Fitting a nanobody to ribosomal protein S14

How does a binder grip a surface where oily side chains lie among polar groups and charged arginines? Covering a leucine or proline is favorable, but burying a polar group costs energy unless it finds a partner. This is the problem posed by our site on ribosomal protein S14 from Burkholderiaceae.

The target sequence, possibly one domain of the protein: MNIRVLERLSDSTLALSWHDPTSFNYSEQVWSLCTARKRGTCALSGQAIRRGQPVYRPRRVGSSVPLNSGAMILALALTPCEEEAAVASD

The starting nanobody: QVQLQESGGGLVQAGGSLRLSCAASGRIDSINSMGWFRQAPGTEREFVAAIHWRYGPKYYADSVKGRFTISIDKAKNTVYLQMNSLKPEDTAVYYCAAYEVRGYHNYKEYWGQGTQVTVSS

Here is the predicted structure of the unmutated complex.
């Protein structure tokens, strides 16, 4: 499983790649900021997610439901500028 | 290890203000973000506010937006929660939390012991 933040699109949206070598891939997928409605596990860091925490989730495109629609990433687990800088310096 | 010490709680009348402080000590260089949670008797601990340490994006629970402000003093390794227009439903033990994200599947979570905030009518 490999997840990479590609770009911050706005204050509340980002693009990332989702690569699962055993099932499915998204080379670029838009995720939107929202409030966690239930407990979970951060797909990026493995941290516990509590209700009410700010999270990113895959955005629906039209009537299409993403295969990873249940996934969440804690907003606080991301450092968009730091991740962009690290990618640029590699 | 990271140690967190909350202070600034107390008794205040509805409509009043309090400022909570959370001082971080120990190996704090790797902390990515800090925030506040609260727990009233008979309820689950709920998110209040959080801030990215380096870049400053701030997040608030809907119930406190416009009334509470989170801020950092990096020189003192301290996060603050300014609570204005307090309501009786804000009564809770407020916990400071700090998060260290070292990468994929590698994180640490630290908690203070909590500080009581009581808002009377």
């Amino acid at each position: 499983m490999n997840i990479r933040v590609l770009e911050r699109l706005s204050d509340s949206t980002l693009a990332l790649s989702w690569h699962d070598p055993t099932s499915f891939n998204y080379s670029e997928q838009v995720w939107s900021l929202c409030t966690a409605r239930k407990r979970g596990t951060c797909a990026l860091s493995g941290q516990a997610i509590r209700r009410g925490q700010p999270v990113y989730r895959p955005r629906r495109v039209g009537s299409s439901v993403p295969l990873n629609s249940g996934a969440m990433i804690l907003a606080l687990a991301l450092t968009p500028c730091e991740e962009e800088a690290a990618v640029a310096s590699d | 290890q990271v140690q967190l010490q909350e202070s600034g709680g107390g008794l205040v009348q509805a409509g009043g203000s309090l400022r909570l402080s959370c001082a971080a000590s120990g190996r704090i260089d790797s902390i990515n973000s800090m925030g506040w949670f609260r727990q009233a008797p008979g309820t689950e601990r709920e998110f209040v506010a959080a801030i990215h340490w380096r870049y400053g994006p701030k997040y608030y629970a809907d119930s406190v937006k416009g009334r509470f402000t989170i801020s950092i003093d990096k020189a003192k390794n301290t996060v603050y929660l300014q609570m204005n227009s307090l309501k009786p439903e804000d009564t809770a033990v407020y916990y400071c939390a700090a998060y260290e994200v070292r990468g994929y599947h590698n994180y640490k979570e630290y908690w203070g012991q909590g500080t009581q905030v009581t808002v009377s009518s």

All structures and binding outcomes here are computational estimates, and none has been measured. Numbering is sequential along each chain, without an antibody scheme. Every change is in the binder, and each mutant is compared with the template, the best design so far.

What does G103D do in the binder's CDR3 loop? Result: predicted affinity is about the same. The glycine only grazes target Leu44 and Ser45, and the aspartate finds no lasting partner. Binder Glu44 gains a salt bridge to target Arg51, without evident benefit.

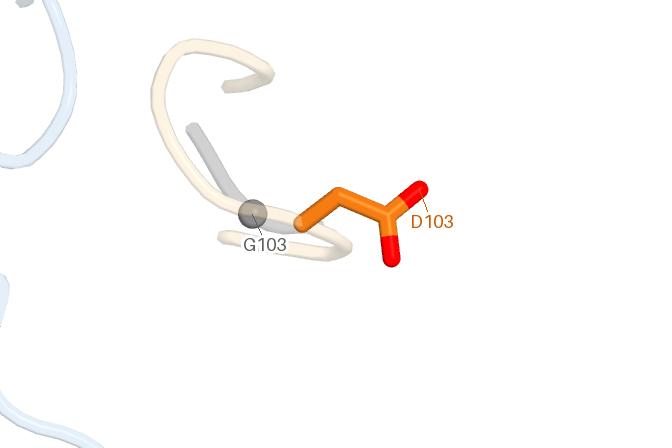
The G103D change, with no target residue near enough to draw; close-ups show old side chains in gray, new ones in orange and target residues in blue. In every panel, a dashed line is a polar contact in that particular model; a bond that most other predictions lack is treated as absent in the text.

How does H52I in CDR2 fare alongside V101Y and Y107T in CDR3? Result: the modelled interaction gets weaker. In the template, His52 hydrogen-bonds to the backbone of target Ala75 and Leu78, Val101 rests on target Ala77, and Tyr107 covers target Gly46 and Gln47. The mutant has no reliable pose, so the cause is unclear.

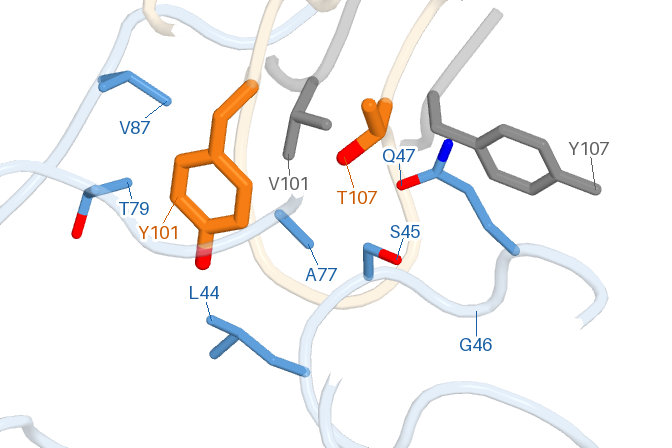
V101Y and Y107T near target Gly46, Gln47 and Ala77.

What about S33D in CDR1, combined with Y59I in CDR2 and Y107D? Result: predicted affinity falls sharply, and no convincing pose emerges. Binder Ser33 originally touches target Leu76, while Tyr59 spans target Leu33, Pro54, Ala75 and Leu76. A charge beside leucine and the loss of two rings could each be costly.

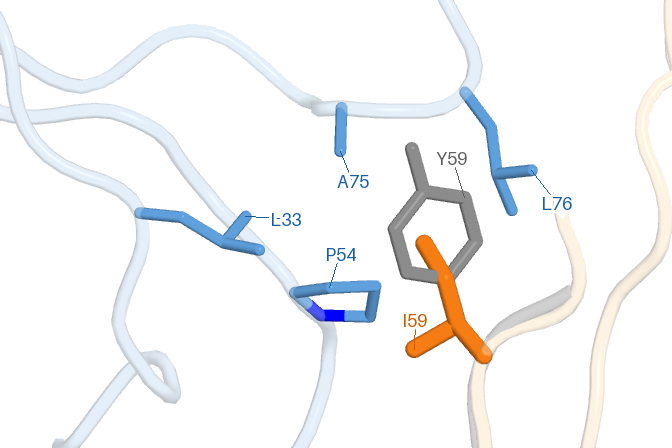
Y59I laid onto the template's pose, with target Leu33, Pro54, Ala75 and Leu76.

Does V101A alone make a difference? Result: the modelled interaction hardly moves. Alanine gives up the contact with target Ala77, and binder Glu44 loses its salt bridge to target Arg39. Neither appears essential.

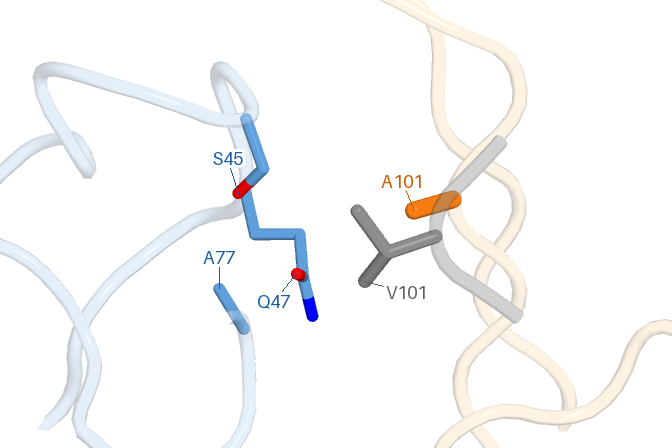
V101A beside target Ser45, Gln47 and Ala77.

What happens with Y104I in CDR3? Result: predicted affinity holds level. The tyrosine merely brushes target Met1, Ala43 and Leu44, so little is probably lost when isoleucine makes no steady contact.

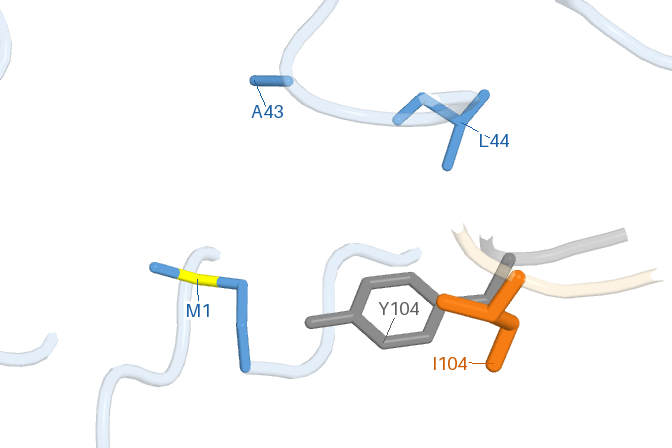
Y104I with target Met1, Ala43 and Leu44.

How do S33D, Y59D and the CDR3 change E109A act together? Result: the modelled interaction gets much weaker, with no dependable pose. Two carboxylates replace side chains that touched nonpolar target residues, and binder Glu109 can no longer pair with target Arg50. Burying charge is a plausible penalty, but the effects cannot be separated.

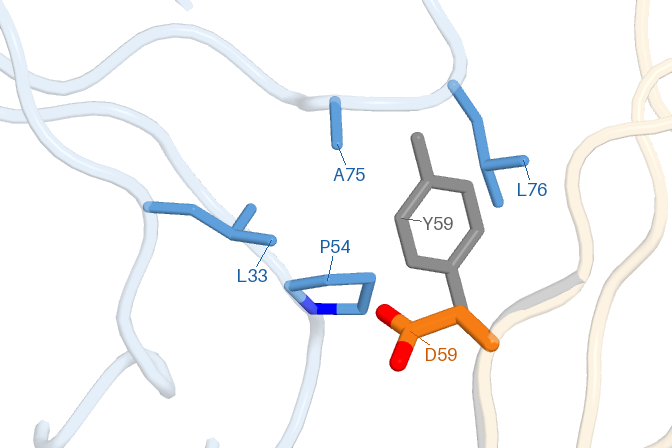
Y59D superimposed on the template's pose, near target Leu33, Pro54, Ala75 and Leu76.

Does R54K in CDR2 matter? Result: the score is essentially unchanged. Both side chains are positive, and neither engages the target consistently.

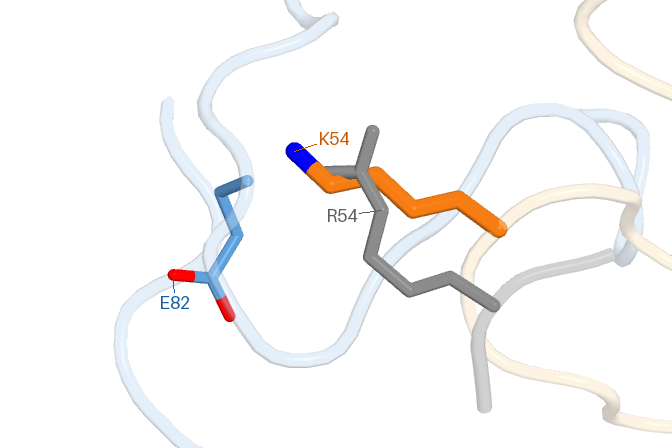
R54K near target Glu82.

What follows from S33A, Y104L and Y107F? Result: predicted affinity stays similar, although the pose shifts. Binder Ala33 still touches target Leu76, and Leu104 has no regular partner. Binder Phe107 lies against target Ser45, Gln47, Leu74 and Ala77, and its backbone hydrogen-bonds to Gln47. Touching more residues need not improve a design.

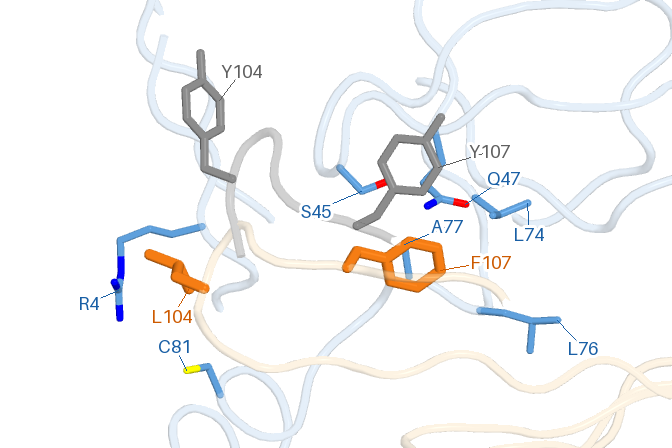
Y107F and Y104L, with target residues including Ser45, Gln47, Leu74 and Ala77.

What does H52V do by itself? Result: the modelled interaction is about as strong as before. Histidine's bonds to the backbone of target Ala75 and Leu78 give way to valine packing against Leu76. The nonpolar contact may compensate for them.

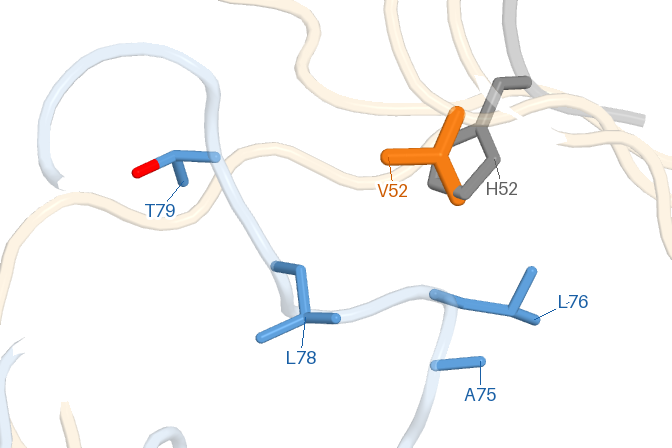
H52V beside target Ala75, Leu76, Leu78 and Thr79.

And Y59V by itself? Result: predicted affinity falls, and the pose becomes uncertain. This isolates binder Tyr59. Valine is hydrophobic but short, and probably cannot span target Leu33, Pro54, Ala75 and Leu76 as the broad ring does.

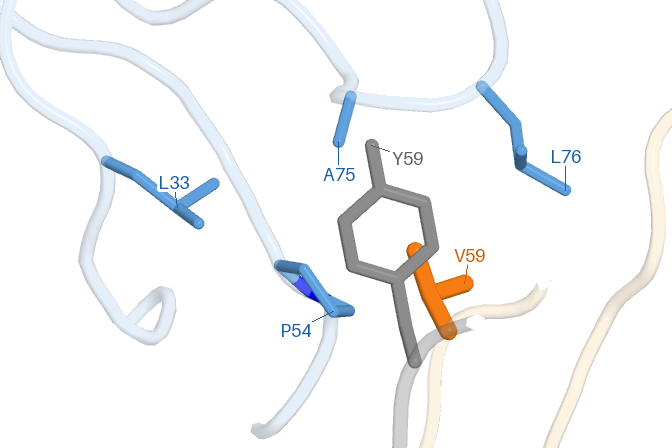
Y59V with target Leu33, Pro54, Ala75 and Leu76.

Where do A50D in CDR2, Y59A and G103S lead? Result: the mutant is far inferior by the score and has no trustworthy pose. It loses the Tyr59 ring and puts a charge where binder Ala50 met target Leu76. Either could hurt, while the replaced glycine had hardly any contact to lose.

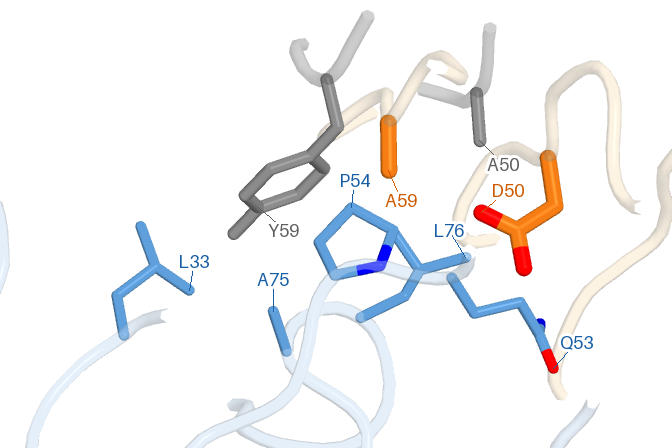
Y59A and A50D near target Leu33, Gln53, Pro54, Ala75 and Leu76.

What is the effect of Y107S alone? Result: the modelled interaction gets much stronger, and this mutant becomes the template. Where tyrosine lay on target Gly46 and Gln47, serine fits against Ser45 and Gln47 and hydrogen-bonds to the Ser45 backbone. Binder Tyr99 now bonds to target Gln53 and touches Leu74, while the backbone of binder Glu100 bonds to target Gln47.

The smaller side chain may let CDR3 settle against this polar stretch. Threonine and aspartate are also small, but they came with other changes, so we cannot tell whether they would do likewise.

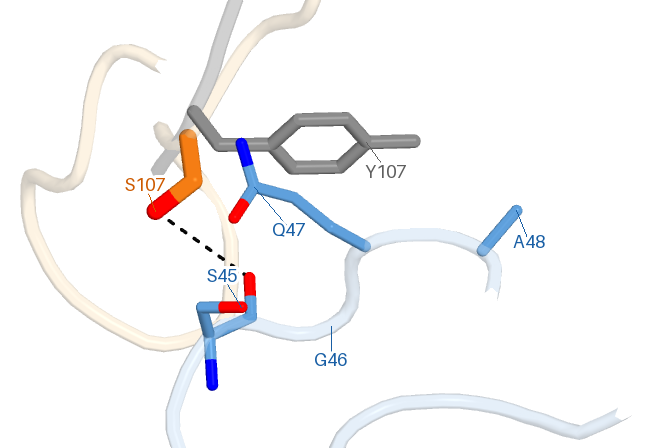
Y107S beside target Ser45, Gly46, Gln47 and Ala48.

How does this template respond to P57G in CDR2, Y104P and S107Y? Result: predicted affinity drops steeply. Binder position 57 has no steady contact either way. Tyr104 had settled onto target Ala43, Ser45 and Gly46, whereas proline just skims Leu44. Tyr107 still packs but lacks serine's bond to target Ser45, and the binder's Glu100 loses its bond to Gln47. Disturbed CDR3 seating is a likely explanation.

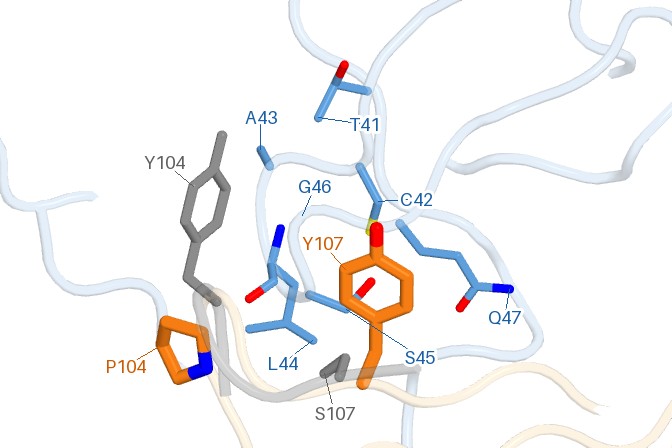
S107Y and Y104P along target Thr41 to Gln47.

What comes of S33N, Y55R in CDR2 and Y104W? Result: the modelled interaction weakens greatly, and the pose moves. Binder Asn33 bonds to target Gln47 in place of serine's bond to the Leu76 backbone. Arg55 loses tyrosine's contact with target Pro80, and Trp104 leaves its patch for target Met1. Binder Asn32 and His52 also lose bonds to the backbone of target Leu76 and Ala75, so the damage looks widespread.

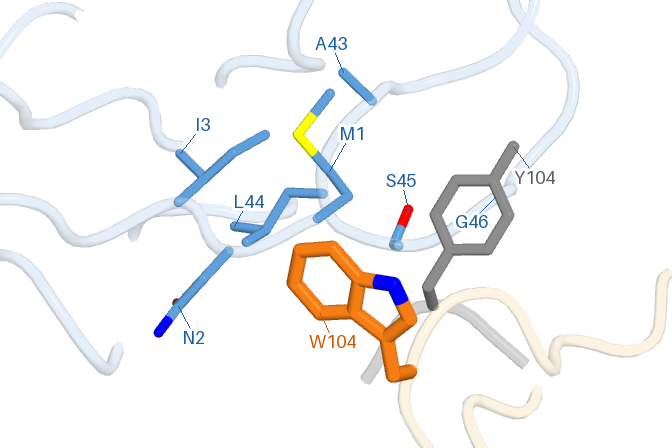
Y104W with target residues including Met1, Ala43, Ser45 and Gly46.

How do Y55Q, P57Y and the CDR3 change E100Y compare? Result: predicted affinity rises, and all three are carried into the template. Binder Gln55 keeps the contact with target Pro80, while Tyr57 reaches target Arg8, which proline did not. Tyr100 only grazes target Gln47, losing the backbone bond. Binder Phe47 and Arg54 gain packing on target Leu76 and Pro80, respectively. A ring against arginine is often favorable, but no single change can claim the gain.

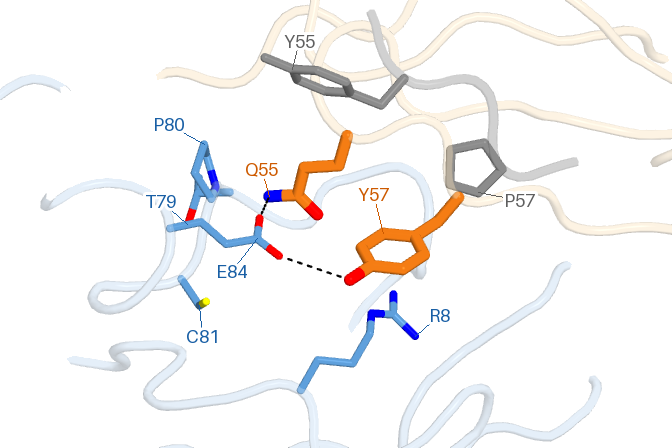
Y55Q and P57Y near target Arg8, Thr79 and Pro80.

What about Q55Y, Y57A and S107Y? Result: the mutant is inferior by the score. Binder Ala57 leaves target Arg8, although Tyr55 now packs against it and hydrogen-bonds to it. Tyr107 touches target Gln47 but loses Ser45, and the backbone of binder Lys108 no longer bonds to Gln47. Since Arg8 remains engaged, the bulk at 107 is a reasonable suspect.

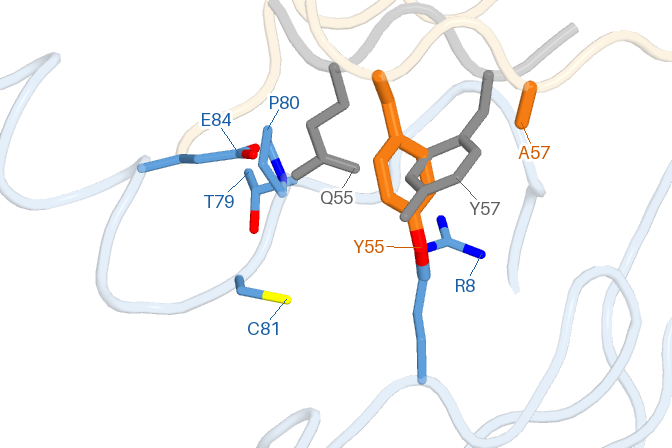
Q55Y and Y57A with target Arg8, Thr79 and Pro80.

What do H52Y, Y59N and the CDR3 change Y99R produce? Result: predicted affinity falls a long way, with no credible pose. In the template, His52 bonds to target Ala75, Tyr59 covers its nonpolar patch, and Tyr99 touches target Gln47 and Leu76 while bonding to Gln53. Losing Tyr59 fits the earlier pattern, though the other changes may contribute.

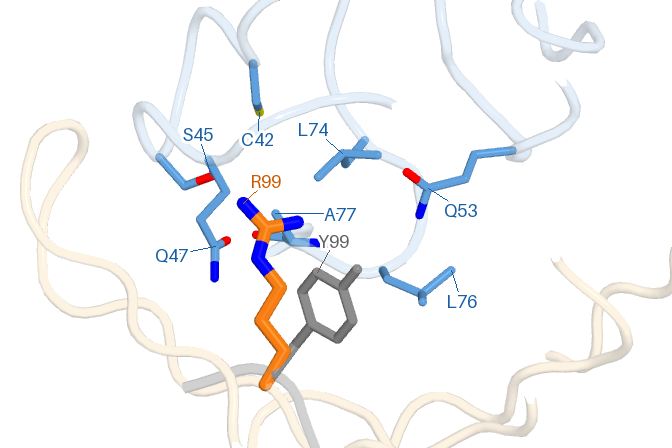
Y99R laid onto the template's pose, near target Gln47, Gln53 and Leu76.

The best design carries Y107S, Y55Q, P57Y and E100Y. Its predicted binding is far stronger than the starting nanobody's, and its modelled interface is moderately confident.

Its sequence: QVQLQESGGGLVQAGGSLRLSCAASGRIDSINSMGWFRQAPGTEREFVAAIHWRQGYKYYADSVKGRFTISIDKAKNTVYLQMNSLKPEDTAVYYCAAYYVRGYHNSKEYWGQGTQVTVSS

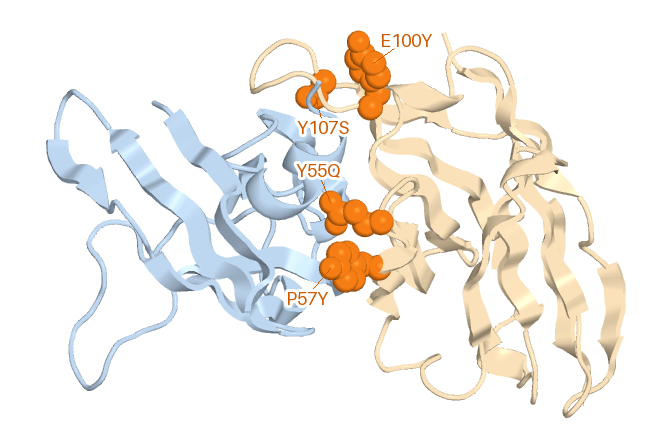
The final complex, with the target pale blue, the binder pale orange and side chains that differ from the start as orange spheres.

So what does this target want? The predictions favor a broad ring at binder position 59 over target Leu33, Pro54 and Ala75, and uncharged neighbors around target Leu76, supplied by binder Ser33, Phe47, Ala50 and Tyr99. They favor a small serine at 107 against target Ser45 and Gln47, with binder Tyr104 alongside and Tyr99 bonding to target Gln53. Tyr57 on target Arg8 and Gln55 on target Pro80 are favored as part of a group.

The predictions argue against shrinking Tyr59, restoring tyrosine at 107 and, less certainly, placing aspartate beside target Leu76. Binder positions 52, 54, 101 and 103 tolerate the single changes tried in the starting design, and the salt bridges made by binder Glu44 appear to matter little.